# Designing a nanobody against a GNAT family acetyltransferase

The target, a GNAT family acetyltransferase from Actinomycetaceae: MAIKIVNEASKVVVDGMNRLLPQLSSSATSMSEEDVARFLEQPSTTLFVYTPDDDPDNILGMLTLVVFEIPTGIRAWVEDVVVAEETRGQGAGRQLVDASVEYAHKIGAKTVDLTSRPTREAANRLYRRTGFEQRETNVYRYNC

The starting binder, a nanobody of 112 residues: EVQLVESGGGLVQAGGSLRLSCVASGITSGLYVMAWYRQPPGNERDWVATINKGRKLYADSVKGRFTVSRDNAKNTLYLQMNSLEPEDTATYYCWDADRDIWGQGTLVTVSS

The predicted pose of the binder on its target:
């Protein structure tokens, strides 16, 4: 099993992302190759994928890392972590998170943050095991 | 196979400037996230700067004095180092973050 960074759109990447997106949101719509290319061109984002060593075209998990600079430092956020149902329990989520945190540190980020619903028990166990600490703070959303 | 070769290091007096180059060979798909690190004598490698599609990030210790840039047509990454200080003395490495490939380094010595 391997963690790789994806820099260019391809049919393999588009198909793999579209297989996984419904697990993140029941209202997710498919991405076109143009949509994926535009997503990958963003300087602040990095797409990590999880693939078998003997089948590197089989994307079984993904994670989006966002790195940005504000006056108080360089920050990173983990978004859209998903692992295929058939792969769950095999350490894929941990490998994706570990790789993203290591990468964020190596490119200059001071911290890596994420949010997770309290009801996402498996995900929350994963984040604690990988070294995240729960913060006591509020998250507010404004719908535009 | 992808290889990175740094150049431009040397001896310079405090307050001086140097421009480092990192030439990538064997590239078939372009350069994406690239970074400069430095390793002071007897110490670990420290992050210096990152560039991704024109987005530039700097360590606090070099901000305002160093500028990272690249020429995509030449597959070359640059580090312009101004107002050099003795603590900038180190071997400087370029790093291809996506491929996890390092160059061999170029030594910069800043004398007082």

The site takes in target I5, N7 and E8, the region around P43, strand residues E69 and I74, and a helix bearing Y103, K106 and I107. The nanobody meets it with its three binding loops, CDR1 to CDR3, and part of its framework. Numbering is sequential along each chain and follows no antibody scheme.

All structures and effects on binding here are computed predictions, not laboratory measurements. Each step makes one or two replacements in the running best, initially the starting nanobody.

## 1. What does V33Y do in CDR1?

The modelled interaction gets much weaker, and valine stays. Binder V33 only grazes target Y103 and I107, so a larger side chain might seem a way to close the gap. With tyrosine, however, the nanobody has no reliable placement, perhaps because the ring needs more room than is available.

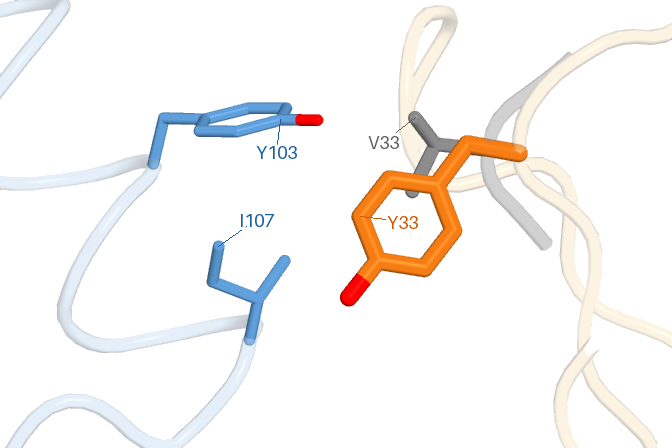
V33Y beside target Y103 and I107, with the old side chain in gray, the new one in orange and target residues in blue. The close-ups each come from a single predicted structure, whose polar contacts are dashed; the description keeps to bonds found in a majority of the models.

## 2. What happens when V33Y is paired with T50F in CDR2?

Together they greatly weaken the modelled interaction, and neither is kept. Binder T50 rests against target I107 and hydrogen-bonds to its backbone, with binder V33 nearby. The pair puts two aromatic rings in this area and removes the threonine hydroxyl. No dependable complex emerges to show what either ring does.

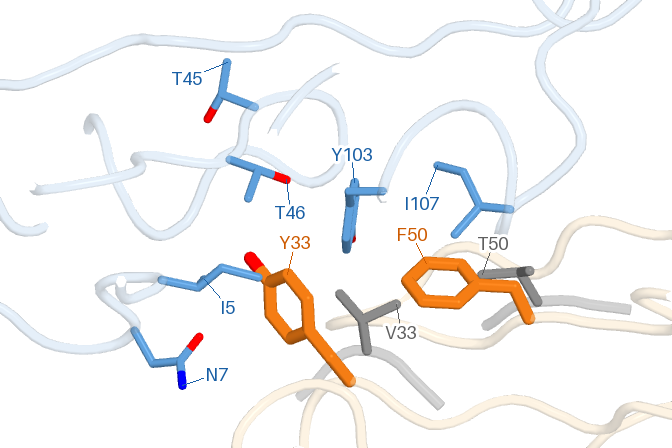
V33Y and T50F near target T45, T46, Y103 and I107.

## 3. How does Y32D fare in CDR1?

It leaves the modelled interaction far weaker and is dropped. Binder Y32 lies against target N7 and E8, hydrogen-bonding to the latter. Aspartate is shorter and could be repelled by that glutamate, though the resulting structure is too uncertain to confirm either explanation.

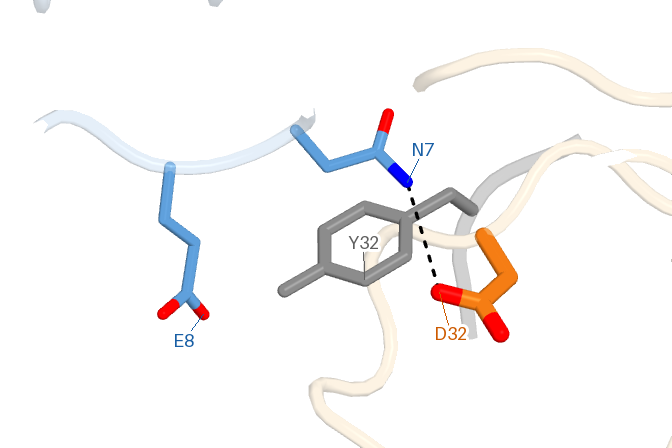
Y32D beside target N7 and E8.

## 4. What does T50F do alone?

The modelled interaction again becomes much weaker, so threonine remains. Phenylalanine's side chain cannot reproduce the hydrogen bond to the backbone of target I107, and it is considerably bulkier. Either feature could explain why the nanobody finds no convincing position.

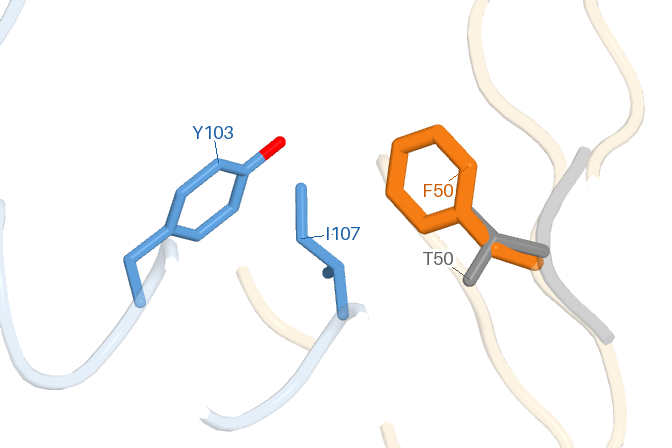
T50F beside target Y103 and I107.

## 5. What follows from D98I in CDR3?

A far weaker modelled interaction follows, and the starting design remains the running best. Binder D98 touches target I5 and hydrogen-bonds to target N7. Isoleucine might suit the nonpolar neighbour, but it gives up both charge and hydrogen bonding. That may be the greater cost, although its own contacts cannot be assigned reliably.

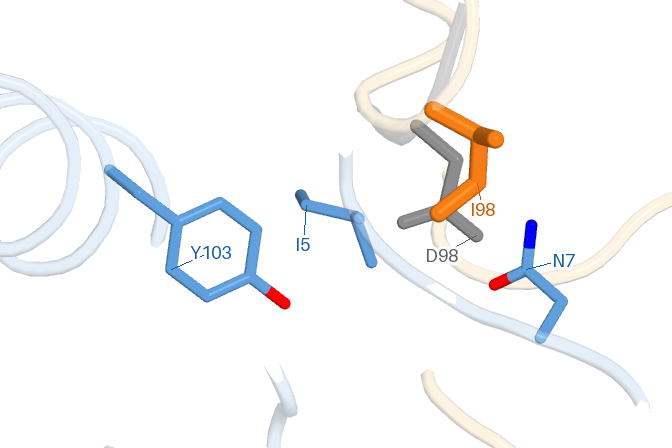
D98I among target I5, N7 and Y103.

## 6. How does W95Y affect CDR3?

The modelled interaction gets stronger, and W95Y joins the running best. Tyrosine sits against target K106 as tryptophan does, while binder Y32 stops packing against target E8 but keeps its hydrogen bond. The smaller ring may be easier to accommodate; the contacts themselves do not explain the gain.

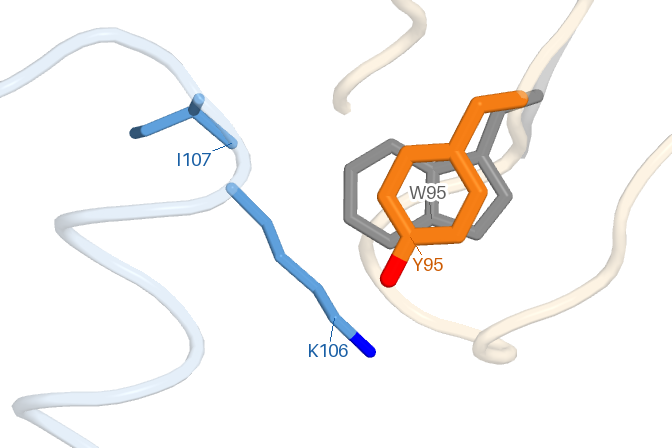
W95Y beside target K106 and I107.

## 7. What do Y32T in CDR1 and D100Y in CDR3 do together?

They make the modelled interaction much weaker, and both are discarded. Binder Y32 contacts target N7 and E8, while binder D100 forms a salt bridge with target K106 despite the nearby negative charge of target E102. The new design cannot be placed with confidence. Shorter reach at 32, lost charge at 100, or both could be responsible.

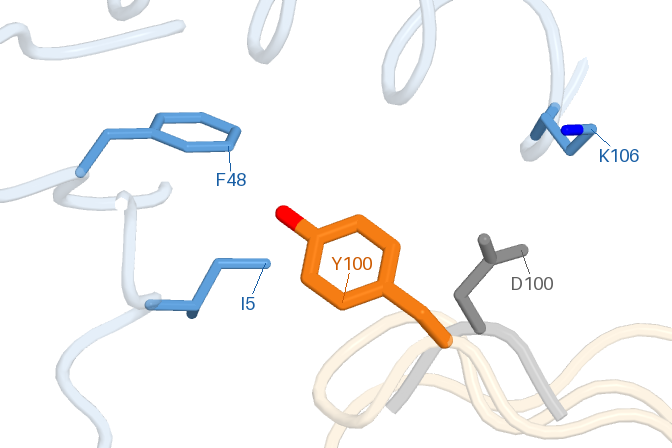
D100Y with target I5, F48 and K106.

## 8. How does V33Y behave with Y95 in place?

The modelled interaction weakens sharply, and V33 is retained. Here valine nestles against target Y103 and I107. Tyrosine instead touches target T46 and Y103 and hydrogen-bonds to T46 and the T45 backbone, while binder K53 gains a bond to the backbone of target Q42. These additions do not explain the decline, and they show that new hydrogen bonds need not improve a design.

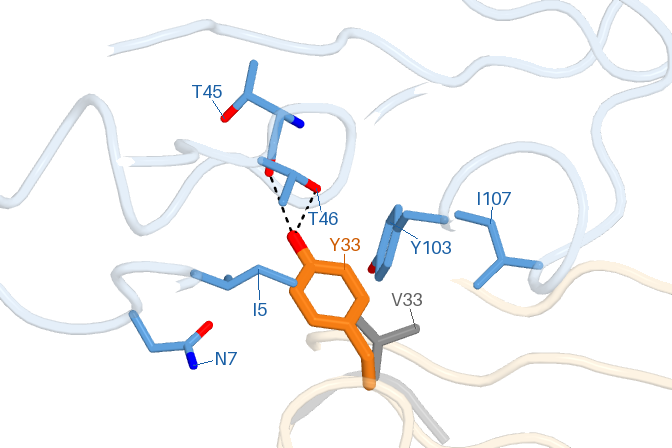
V33Y among target T45, T46, Y103 and I107.

## 9. How does T50F behave with Y95 in place?

Once more the modelled interaction is far weaker, leaving the running best unchanged. Phenylalanine still presses against target I107, but threonine's hydrogen bond to that residue's backbone is gone. This suggests that nonpolar contact is no substitute for a small, well-placed hydroxyl group here.

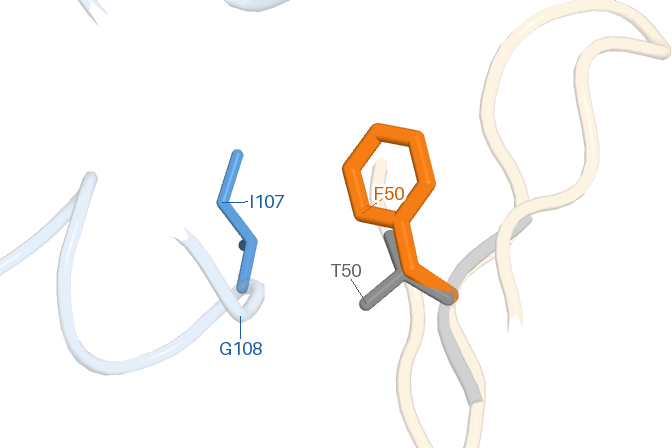
T50F beside target I107 and G108.

## 10. What does R55L do in CDR2?

It strengthens the modelled interaction and is carried forward alongside Y95. Both arginine and leucine lie against target P43, whose nonpolar ring plausibly suits an uncharged hydrocarbon partner better. Elsewhere, binder D60 gains a salt bridge with target K110 and binder K53 loses its hydrogen bond to the backbone of target L40, so the benefit may not be wholly local.

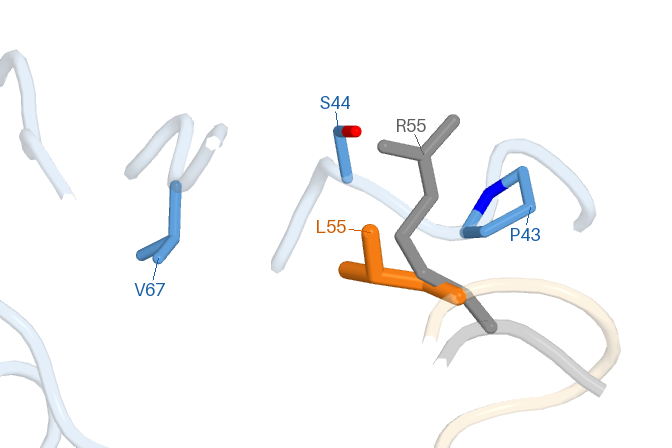
R55L near target P43, S44 and V67.

## 11. What difference does V33I make?

The modelled interaction becomes much weaker, and the replacement is rejected. Isoleucine keeps valine's contact with target Y103, and binder K53 regains its bond to target L40. However, binder A97 loses contact with target Y103, and binder D98 loses both its packing against target I5 and its hydrogen bond to Y103. Even one extra carbon seems enough to disturb neighbouring CDR3.

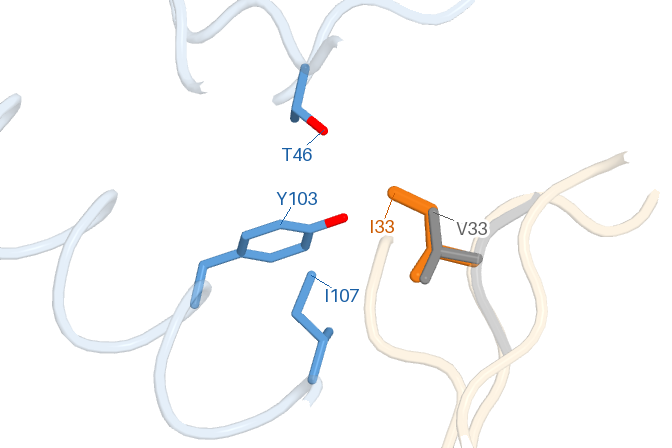
V33I near target T46, Y103 and I107.

## 12. What comes of combining Y32R with Y95V?

The result is a stronger modelled interaction, and both enter the running best. Where binder Y32 meets target N7 and E8, arginine lies against target T46 and hydrogen-bonds to T46, Y103 and the T45 backbone. Its long side chain ends in hydrogen-bond donors suited to these oxygen atoms. Binder V95 gives up tyrosine's contact with target K106 and has no consistent partner.

The backbones of binder G30 and A97 gain hydrogen bonds to target N7 and K106, respectively. Binder K53 trades packing against target E41 for a bond to its backbone, and binder D98 loses its bond to target N7. Neither replacement is tested alone, so the credit belongs to the pair.

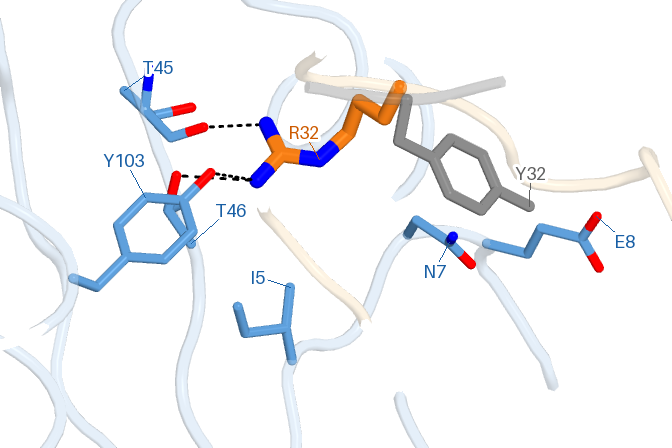
Y32R among target N7, E8, T45, T46 and Y103.

## 13. How do N52Q in CDR2 and D100R fare together?

The modelled interaction gets far weaker, so both are set aside. Binder N52 touches target P43 and hydrogen-bonds to its backbone, and binder D100 pairs with target K106. Glutamine may overshoot that backbone, while arginine brings a positive charge toward the lysine. With no trustworthy arrangement and two simultaneous changes, the cause remains open.

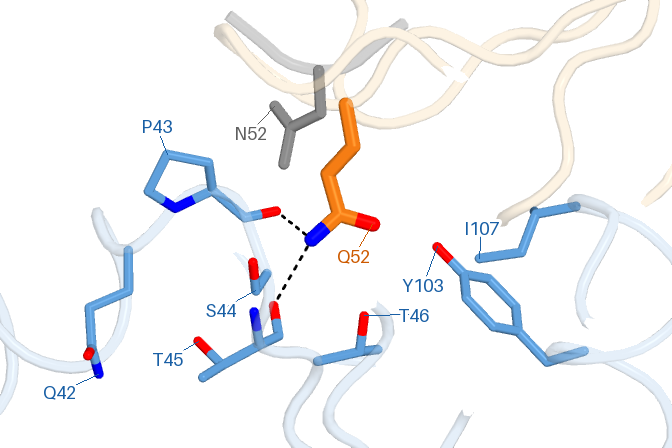
N52Q near target Q42, P43, S44 and T45.

## 14. What is the effect of K53W in CDR2?

It weakens the modelled interaction, and lysine stays. Binder K53 runs alongside target P43 and hydrogen-bonds to the backbone of target E41, whereas tryptophan only brushes those residues. A flexible chain with an amino tip appears to fit this surface better than a broad, rigid ring.

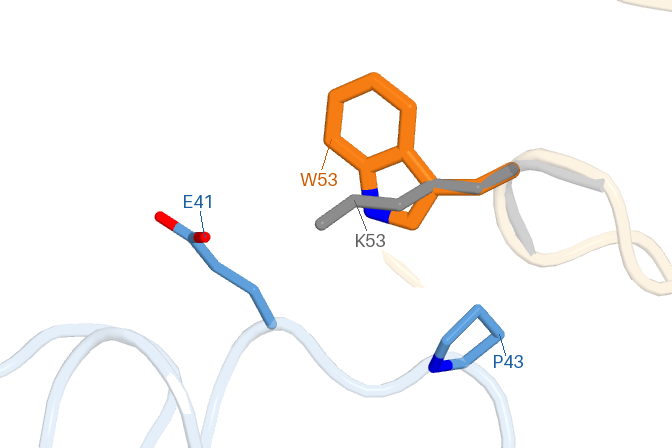
K53W beside target E41 and P43.

## 15. What happens with D98N?

The modelled interaction is much weaker, and aspartate is kept. Asparagine preserves the contact with target I5 and the hydrogen bond to target Y103, and adds a bond to target N7. Yet binder R32 shifts toward target N7 and L40, abandoning its bonds to T45 and T46, and binder G30 loses its bond to target N7. Aspartate's negative charge may therefore help organize the surrounding binder residues.

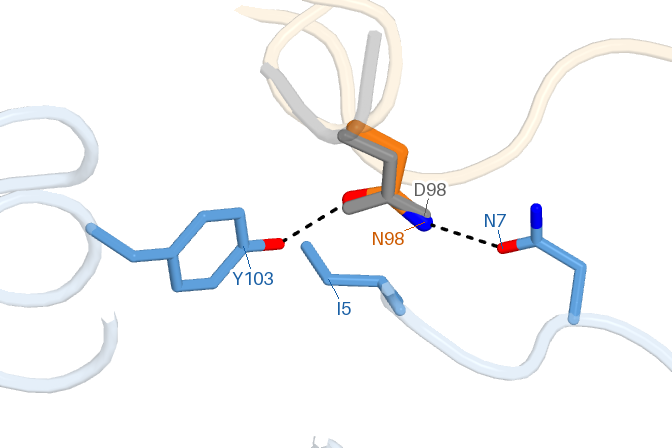
D98N among target I5, N7 and Y103.

## 16. What do L57D in CDR2 and D98K do as a pair?

They greatly weaken the modelled interaction, and neither goes forward. Binder L57 rests on target E69 and I74, where aspartate would face a like charge and a nonpolar surface. Lysine at binder position 98 reverses the charge beside target I5 and Y103. Both are plausible liabilities, but the complex is too uncertain to reveal new contacts.

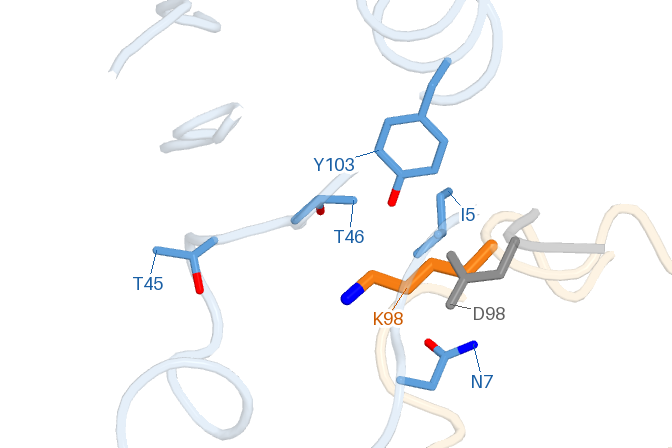
D98K near target I5, N7 and Y103.

## 17. How does A97P fare in CDR3?

The modelled interaction gets weaker, so alanine remains. Proline keeps the backbone hydrogen bond to target K106 but leans on target K106 and I107 instead of Y103, which binder D98 now packs against. Binder R32 and K53 lose their packing against target T46 and P43, respectively. The rigid ring may change how the loops sit.

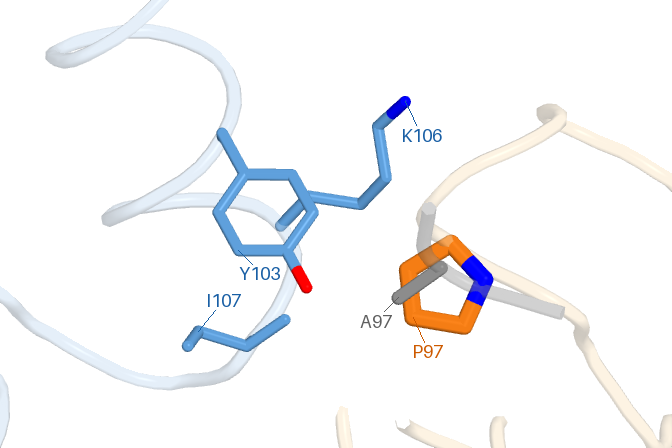
A97P beside target Y103, K106 and I107.

## 18. What does G30S do in CDR1?

The modelled interaction is essentially unchanged, and the running best keeps glycine. Serine loses glycine's backbone hydrogen bond to target N7 and only skims target E8, while binder V33 gains contact with target I107. These changes may roughly cancel.

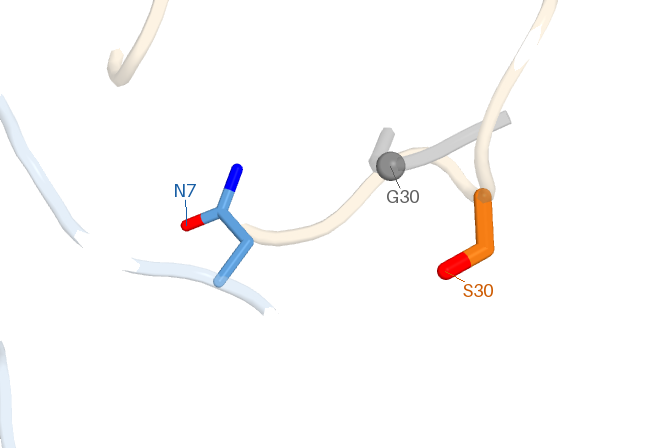
G30S beside target N7.

## The final design and what the target favors

The best design overall comes from step 12: EVQLVESGGGLVQAGGSLRLSCVASGITSGLRVMAWYRQPPGNERDWVATINKGLKLYADSVKGRFTVSRDNAKNTLYLQMNSLEPEDTATYYCVDADRDIWGQGTLVTVSS

It differs from the start by Y32R, R55L and W95V. Its modelled interaction is far stronger, and its interface is predicted with confidence.

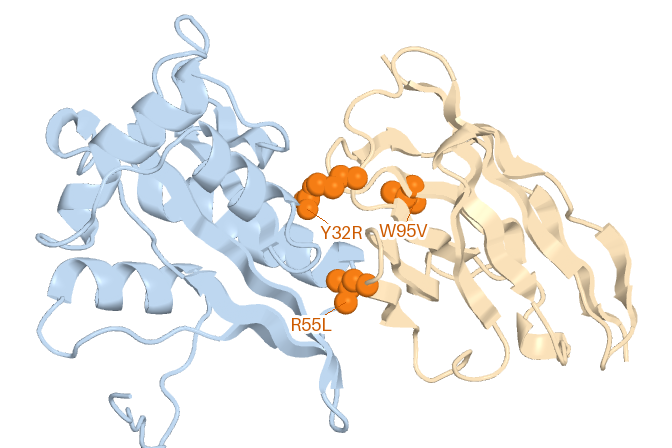
The final complex, with the target in pale blue, the binder in pale orange and side chains that differ from the start as orange spheres.

The predictions favor a closely fitted polar centre. Binder position 32 appears to need a long side chain capable of hydrogen bonding, with arginine, tested together with V95, reaching target T45, T46 and Y103. Small, hydroxyl-bearing T50 suits target I107, flexible K53 suits target E41 and P43, and negatively charged D98 is preferred beside target I5 and Y103.

Around this centre, the favored design places nonpolar binder L55 on target P43, and binder W47 and L57 on target I74. Binder N52 and Y37 hydrogen-bond to the target backbone, and binder D100 pairs with target K106. The evidence for keeping N52, L57 and D100 comes only from paired replacements, and W47 and Y37 are untested.

The predictions argue against enlarging binder V33, putting aromatic rings at 50 or 53, shortening 32, introducing proline at 97, or removing the negative charge at 98. They favor side chains that fit their own spot while leaving neighbouring loops well seated on the target.